# Designing a minibinder for a bacterial DUF192 domain-containing protein

Target sequence: MHTSILKKGDQILVTKVRIAKTFFERFSGLMGQKQITIEDVLVFPKCNSVHTFFMRISIDVIFVSAQGVVTQVFSNLNPWRLLLPQKKAAHCIEMPSDEASKMGISIGDSLSCEGVF

Starting binder sequence: EEDEQEVSFFEYILRLLREGGDDEVYDLVERRLFPYLDEETREAIRMMLRRFRRIRRRSPERYQEILSMFEFFAENDSDPEGGLEFFFRLTQ

This is the structural model for those sequences.
């Protein structure tokens, strides 16, 4: 799986973020895991919806525009949920619960992920 | 509208069943839900829908019990393991 660096402005948030580009990478996401850490943060290019079917834990989901501007933050998304297509979203990021708050990510923030947005 | 940005799986399937009924639910699920899912999840949902149709035909009373359980899990976010167990029963 390809990796990159996730930043907020010049601030590095994740030094080695994984990019789910292939069909396999997209459907193998965080499904079935009982615990995850910052090393499990995933970026899904060209993704405006998310499901947590079969998950065992809650996660944070962040949607960004094509330019990397945060359009929506879903904190502590429970298992068995579907986030319907988000109007302005071009990509999404999945991370451990409460991690978006710890990183200070808010709607309107400018994020970057080299090679994606 | 905007108050439907996030839905439970159980509620979403109920909505599609109400919209199209058993005759059209496969097409609606294929068009509106499957683009966001992996193939293994798609197949599990196909099996569930196939079973729904069979149960409805044979036992409308049991079918209503299953719909009631869908409503229960749609309203109960705090029991993901119960939802997992219920779903797998429907795919067998």
């Amino acid at each position: 799986m390809h990796t990159s660096i996730l930043k907020k402005g010049d601030q590095i948030l994740v030094t080695k973020v994984r990019i789910a580009k292939t069909f396999f990478e997209r459907f193998s996401g965080l499904m079935g895991q009982k615990q995850i850490t910052i090393e499990d943060v995933l970026v899904f290019p060209k993704c405006n919806s998310v499901h947590t079917f079969f998950m065992r834990i809650s996660i944070d989901v962040i949607f960004v525009s094509a330019q990397g501007v945060v359009t929506q933050v879903f904190s502590n998304l429970n298992p068995w949920r579907l986030l319907l297509p988000q109007k302005k979203a071009a990509h999404c990021i999945e991370m451990p619960s409460d991690e978006a708050s710890k990183m200070g990510i808010s709607i309107g923030d400018s994020l970057s992920c080299e090679g994606v947005f | 509208e905007e108050d439907e940005q996030e839905v439970s799986f159980f509620e979403y399937i109920l909505r599609l069943l109400r919209e199209g009924g058993d005759d059209e639910v496969y097409d609606l699920v294929e068009r509106r839900l499957f683009p966001y899912l992996d193939e293994e999840t798609r197949e599990a949902i196909r099996m569930m829908l196939r079973r729904f149709r069979r149960i409805r035909r044979r036992s409308p009373e049991r079918y209503q019990e299953i719909l009631s359980m869908f409503e229960f899990f749609a309203e109960n976010d705090s029991d993901p393991e119960g939802g997992l167990e219920f779903f797998f029963r429907l795919t067998q």

Nothing here has been tested at the bench: all structures and all effects on binding are model predictions.

## Trial 1: Q5L/L37W/G83V

What happens when the starting binder takes Q5L/L37W/G83V? Its Q5 touches target Q72, F74 and L84, its L37 lies against target H51 and F53, and its G83 has no steady partner.

Computed binding goes down, and the model cannot place the variant with confidence. Tryptophan may crowd the site that leucine fits, but no single mutation can be blamed. The starting design remains the current lead.

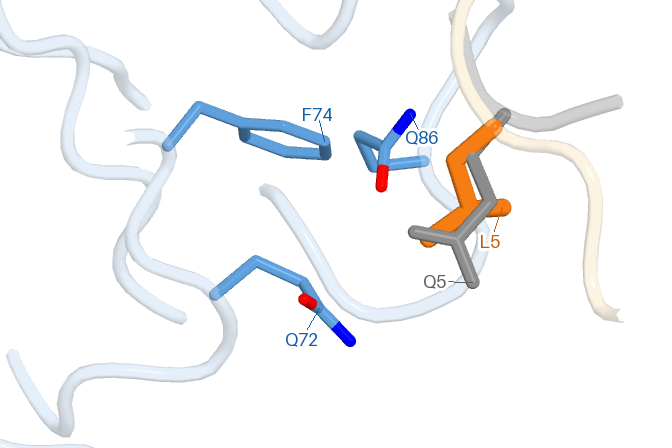
Q5L beside target Q72, F74 and Q86, with the old side chain gray, the new one orange and target residues blue. Each close-up shows one of several predicted models, with close polar atoms joined by dashes; the text follows the consensus of the predictions, so the two can differ.

## Trial 2: F87E

Binder F87 rests against target W80, so what does a glutamate do there?

The variant is expected to be a weaker binder, and its position on the target becomes uncertain. A carboxylate is probably a poor substitute for a nonpolar ring beside tryptophan. The current lead stays.

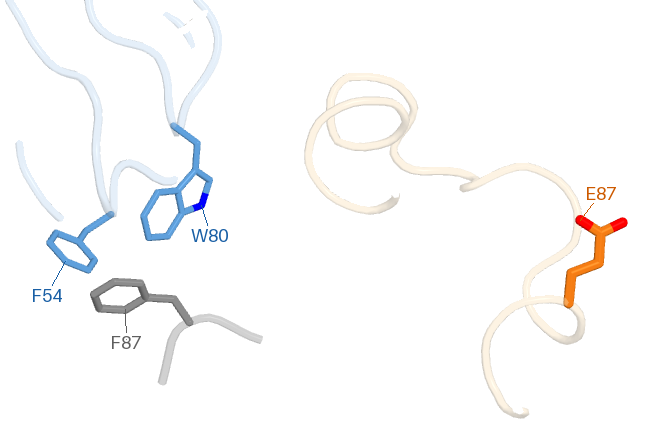
F87E overlaid on the earlier design's pose, with target F54 and W80.

## Trial 3: A44L

Binder A44, in the third helix, makes no consistent target contact. How does leucine compare?

Computed binding goes up, making this the current lead. L44 reaches target F54, as does binder L84, and binder E81 meets target R56. Binder V7 loses target L84, and binder D77 loses its salt bridge to target R81. A side chain longer than alanine may help the helices settle around F54.

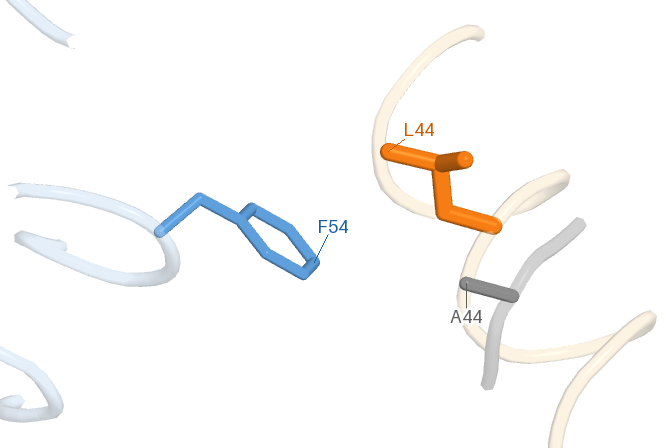
A44L next to target F54.

## Trial 4: G21A

What does adding a methyl group do at binder G21, a loop residue with no steady target contact?

The variant is far inferior by the score, has no reliable placement and is dropped. Interface contacts do not explain this. Glycine allows backbone angles that alanine disfavors, and the loop may need them for the binder to fold.

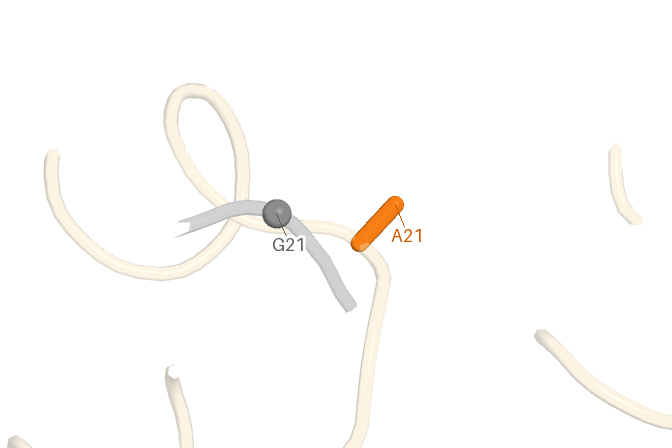
G21A overlaid on the earlier design's pose, with no target residue near enough to draw.

## Trial 5: G83K

In the current lead, binder G83 in the fifth helix only grazes target W80. What follows if it becomes lysine?

A stronger binder is expected, and G83K is carried forward. K83 lies against W80 and the binder's D77 salt bridge to target R81 returns, though binder P80 loses a backbone hydrogen bond to W80. Lysine's hydrocarbon stem plausibly covers the ring, and it also suits a helix better than glycine does.

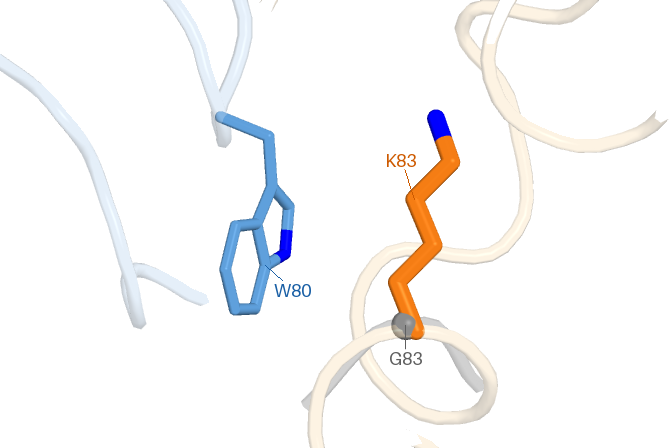
G83K next to target W80.

## Trial 6: F10M

Binder F10, in the first helix, also leans on target W80. How does methionine fare in its place?

Computed binding falls, so F10 stays. M10 still touches W80, but binder F88 loses target F54. A flexible chain may support the surrounding packing less well than a flat, rigid ring.

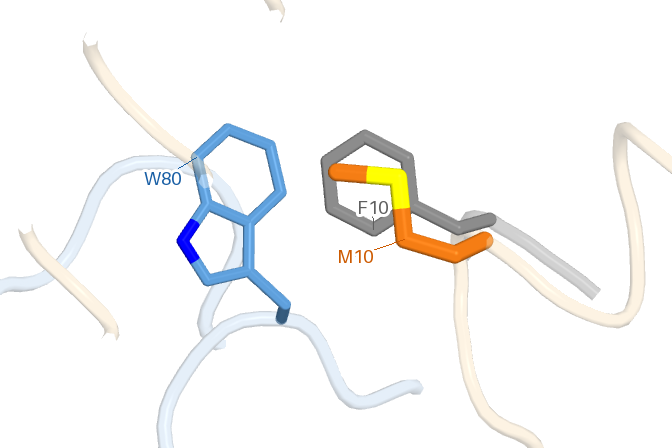
F10M next to target W80.

## Trial 7: E4P/V7I/S8N

Binder E4 brushes target L84, V7 pairs its backbone with target L82 and packs against it, and S8 skims target W80 and R81. What comes of E4P/V7I/S8N?

This variant is superior by the score and becomes the current lead. I7 keeps the pairing and extends to target L84, N8 lies against R81, and P4 remains peripheral. Elsewhere, binder D38 gains target F23 while binder P80 loses target P79. Fuller packing along the strand may help, but the mutations cannot be credited separately.

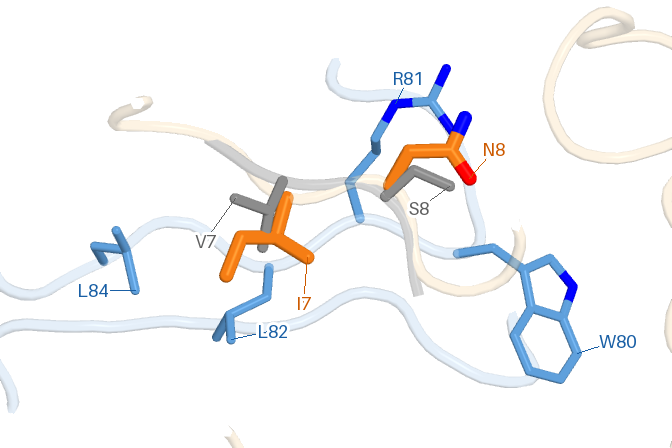
V7I/S8N with target W80, R81, L82 and L84.

## Trial 8: Q5G

Binder Q5 now holds target L84 through a backbone hydrogen bond. What if glycine removes its side chain?

Computed binding is essentially unchanged, and the current lead keeps Q5. G5 makes the same bond, which suggests that the side chain contributes little.

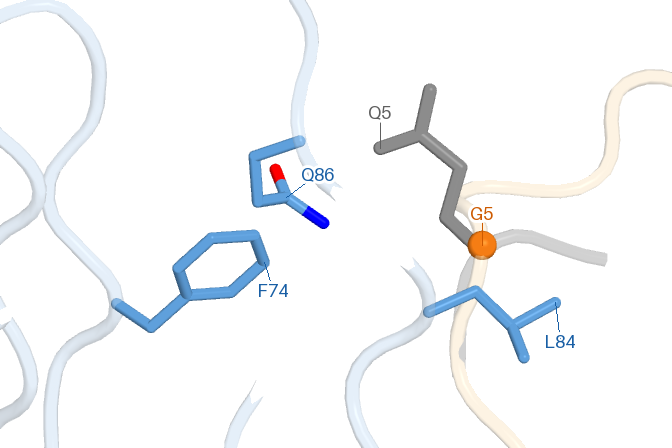
Q5G with target F74, L84 and Q86.

## Trial 9: D77L

Binder D77, in a loop, packs and hydrogen-bonds with target N78 and forms a salt bridge with target R81. What does leucine do here?

The result is expected to be a much weaker binder, with no dependable pose, and is discarded. Leucine is similar in size to aspartate, but its side chain offers neither charge nor hydrogen bonding, which these polar partners probably require.

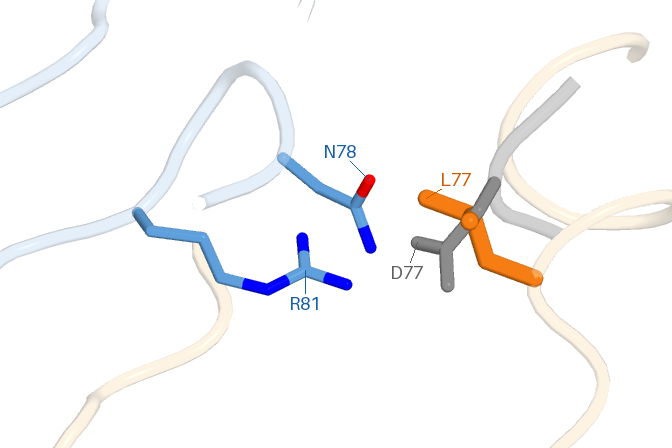
D77L with target N78 and R81.

## Trial 10: F10L

Back at binder F10, against target W80, how does leucine perform?

Computed binding drops sharply, and F10 is retained. L10 still meets W80, but contacts shift widely. Binder P4 gains target Q86, N8 hydrogen-bonds to target R81, and L44 gains target F27. Binder T41, D77 and P80 lose packing on target F54, N78 and R56, respectively. Taken with methionine, this suggests that the position needs an aromatic shape as well as hydrophobicity.

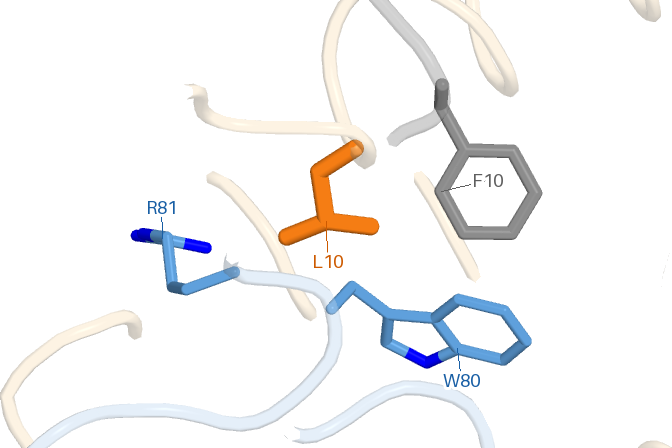
F10L with target W80 and R81.

## Trial 11: I45L

Binder I45, in the third helix, makes only glancing contact with target F53. Does swapping it for its isomer matter?

The two are about level by the score, so the current lead stands. L45 has no steady target contact, and the original one was probably too faint to be missed.

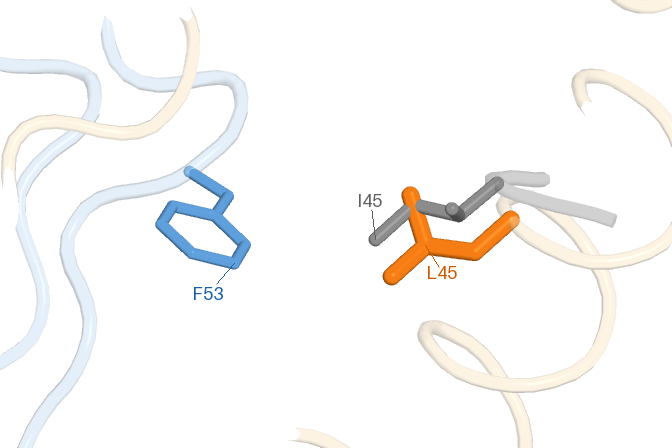
I45L near target F53.

## Trial 12: Q5F

What would a ring do at binder Q5, whose backbone bonds to target L84?

Computed binding holds about steady, and the mutation is not kept. F5 preserves the bond and binder I45 now lies against target F53, but the ring itself finds no steady partner.

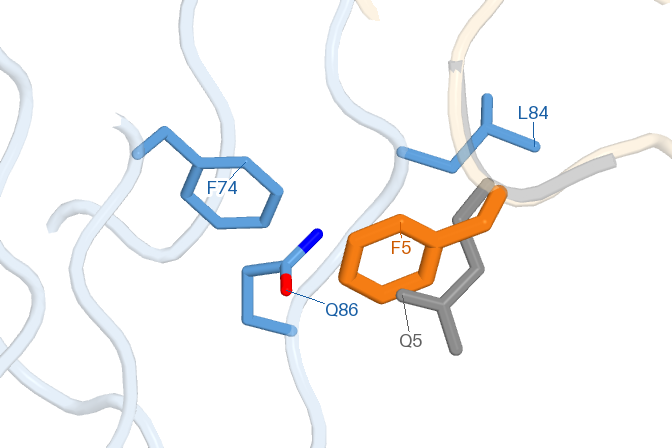
Q5F with target F74, L84 and Q86.

## Trial 13: Q5I

And what if binder Q5, with that same bond to target L84, becomes the branched isoleucine?

An equally strong binder is expected, roughly, and Q5 remains. I5 also keeps the bond. With such different residues performing alike, this position appears to work through its backbone.

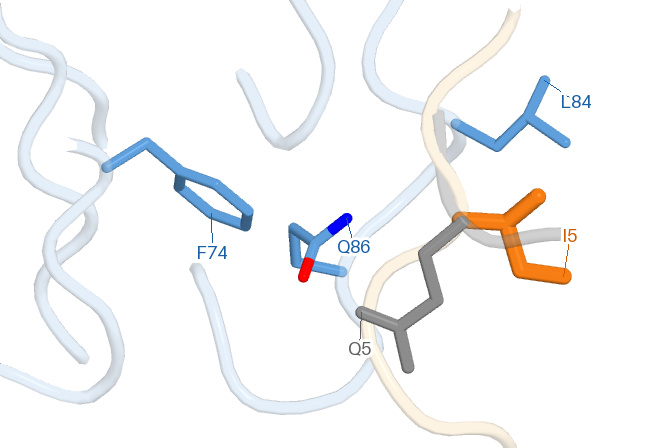
Q5I with target F74, L84 and Q86.

## Trial 14: F9L

Binder F9 packs against target F53 and W80 and makes a backbone hydrogen bond to W80. What is the effect of leucine?

By the score it is inferior, leaving the current lead in place. L9 keeps those contacts and binder I45 gains F53, so the contacts alone do not explain the loss. Leucine may fill the space by these rings less completely.

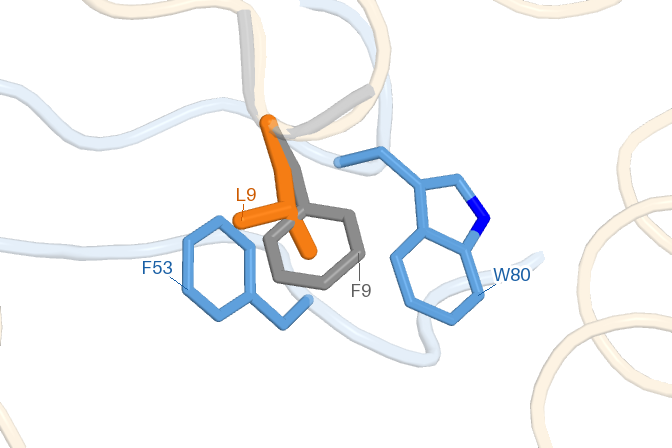
F9L with target F53 and W80.

## Trial 15: E6S/L33V/D77Q

Binder E6 packs on target R81 and L83, L33 just brushes target L82, and D77 engages target N78. Both acids form salt bridges with R81. What does E6S/L33V/D77Q bring?

Computed binding goes down steeply, no trustworthy pose emerges, and the variant is set aside. Removing both charges facing R81 is a likely cause, consistent with D77L, though the shorter valine could also disturb the binder's own packing.

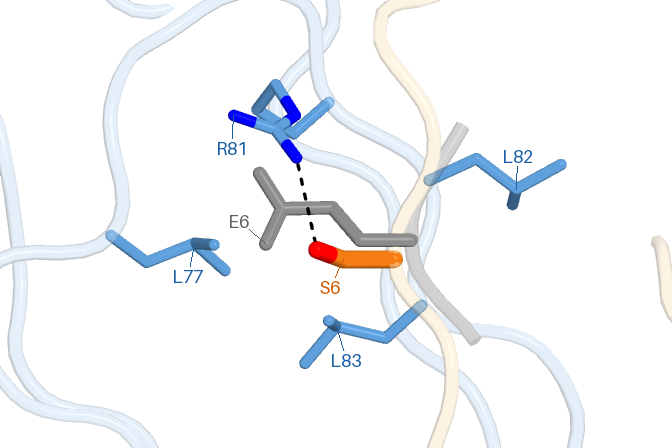
E6S with target L77, R81, L82 and L83.

## Trial 16: D38S

Binder D38, in a loop, touches target F23 and hydrogen-bonds to target H51. What changes with serine?

Computed binding hardly moves, and the current lead is unchanged. S38 has no lasting target contact, so the aspartate's interactions seem dispensable.

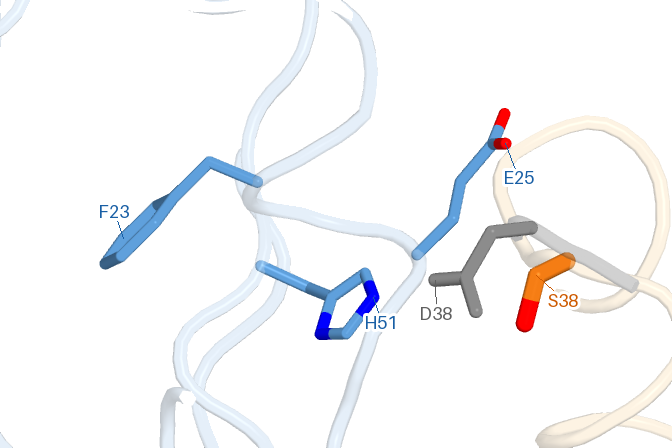
D38S with target F23, E25 and H51.

## Trial 17: L44N

Binder L44 sits against target F54. How does the polar asparagine compare?

The variant is about equal by the score, and L44 stays. N44 only grazes F54, so close hydrophobic packing here seems unnecessary in the current lead. The earlier gain over alanine may reflect size or the accompanying shifts, or later mutations may compensate.

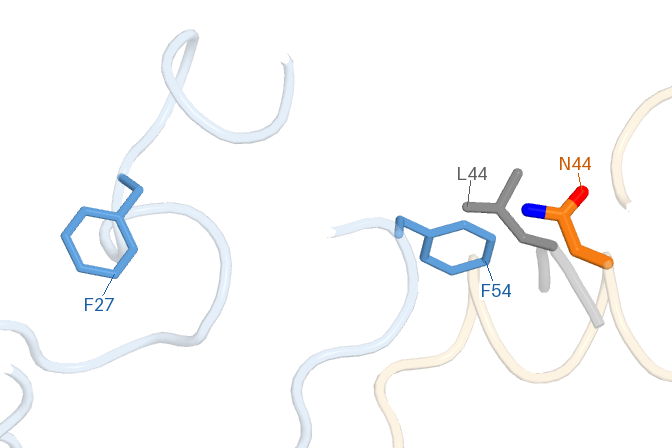
L44N with target F27 and F54.

## Trial 18: D38P

What does proline do in place of binder D38, with its contact to target F23 and hydrogen bond to target H51?

A comparable binder is expected, and the mutation is not adopted. P38 lies against both residues without the hydrogen bond, again suggesting a tolerant position.

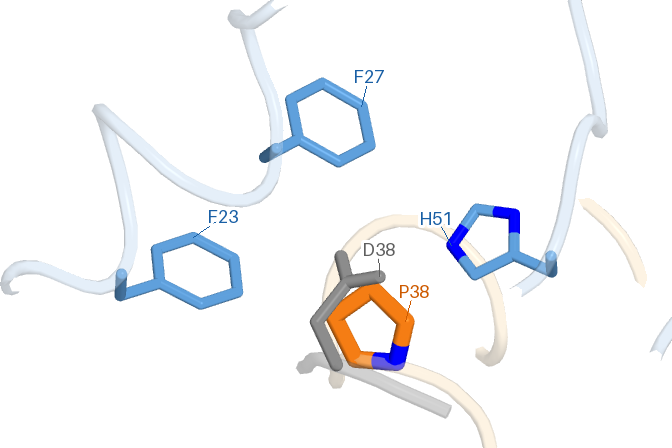
D38P with target F23, F27 and H51.

## What this target wants

The best design overall comes from trial 7 and carries E4P/V7I/S8N/A44L/G83K. It is far superior to the start by the score, and its interface is predicted with confidence.

Final sequence: EEDPQEINFFEYILRLLREGGDDEVYDLVERRLFPYLDEETRELIRMMLRRFRRIRRRSPERYQEILSMFEFFAENDSDPEGKLEFFFRLTQ

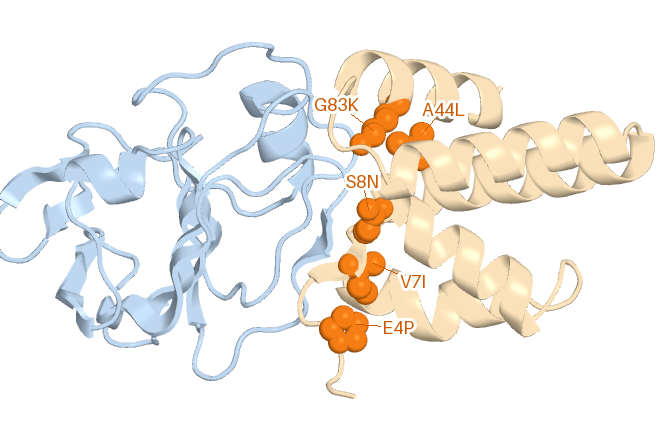
The final complex, with the target pale blue, the binder pale orange and side chains that differ from the start as orange spheres.

The predictions favor nonpolar cover for the target's aromatic patch of F53, F54 and W80. Phenylalanine is preferred at binder positions 9, 10 and 87, with lysine at 83 adding contact with W80. Binder L37, T41, L44, L84 and F88 complete this surface, though position 44 also accepts asparagine.

They also favor a short binder strand paired with the target's backbone at L82 and L84, with binder I7 against both leucines. Beside it, acids at binder positions 6 and 77 face target R81, the evidence being clearest for D77. Binder positions 5, 38 and 45 tolerate the substitutions tried.

The changes to avoid in the binder, by these predictions, are replacing the rings at 9 or 10 with aliphatic chains, putting an acid at 87, removing the charge at 77, and giving up the loop glycine at 21, even though it makes no steady contact with the target.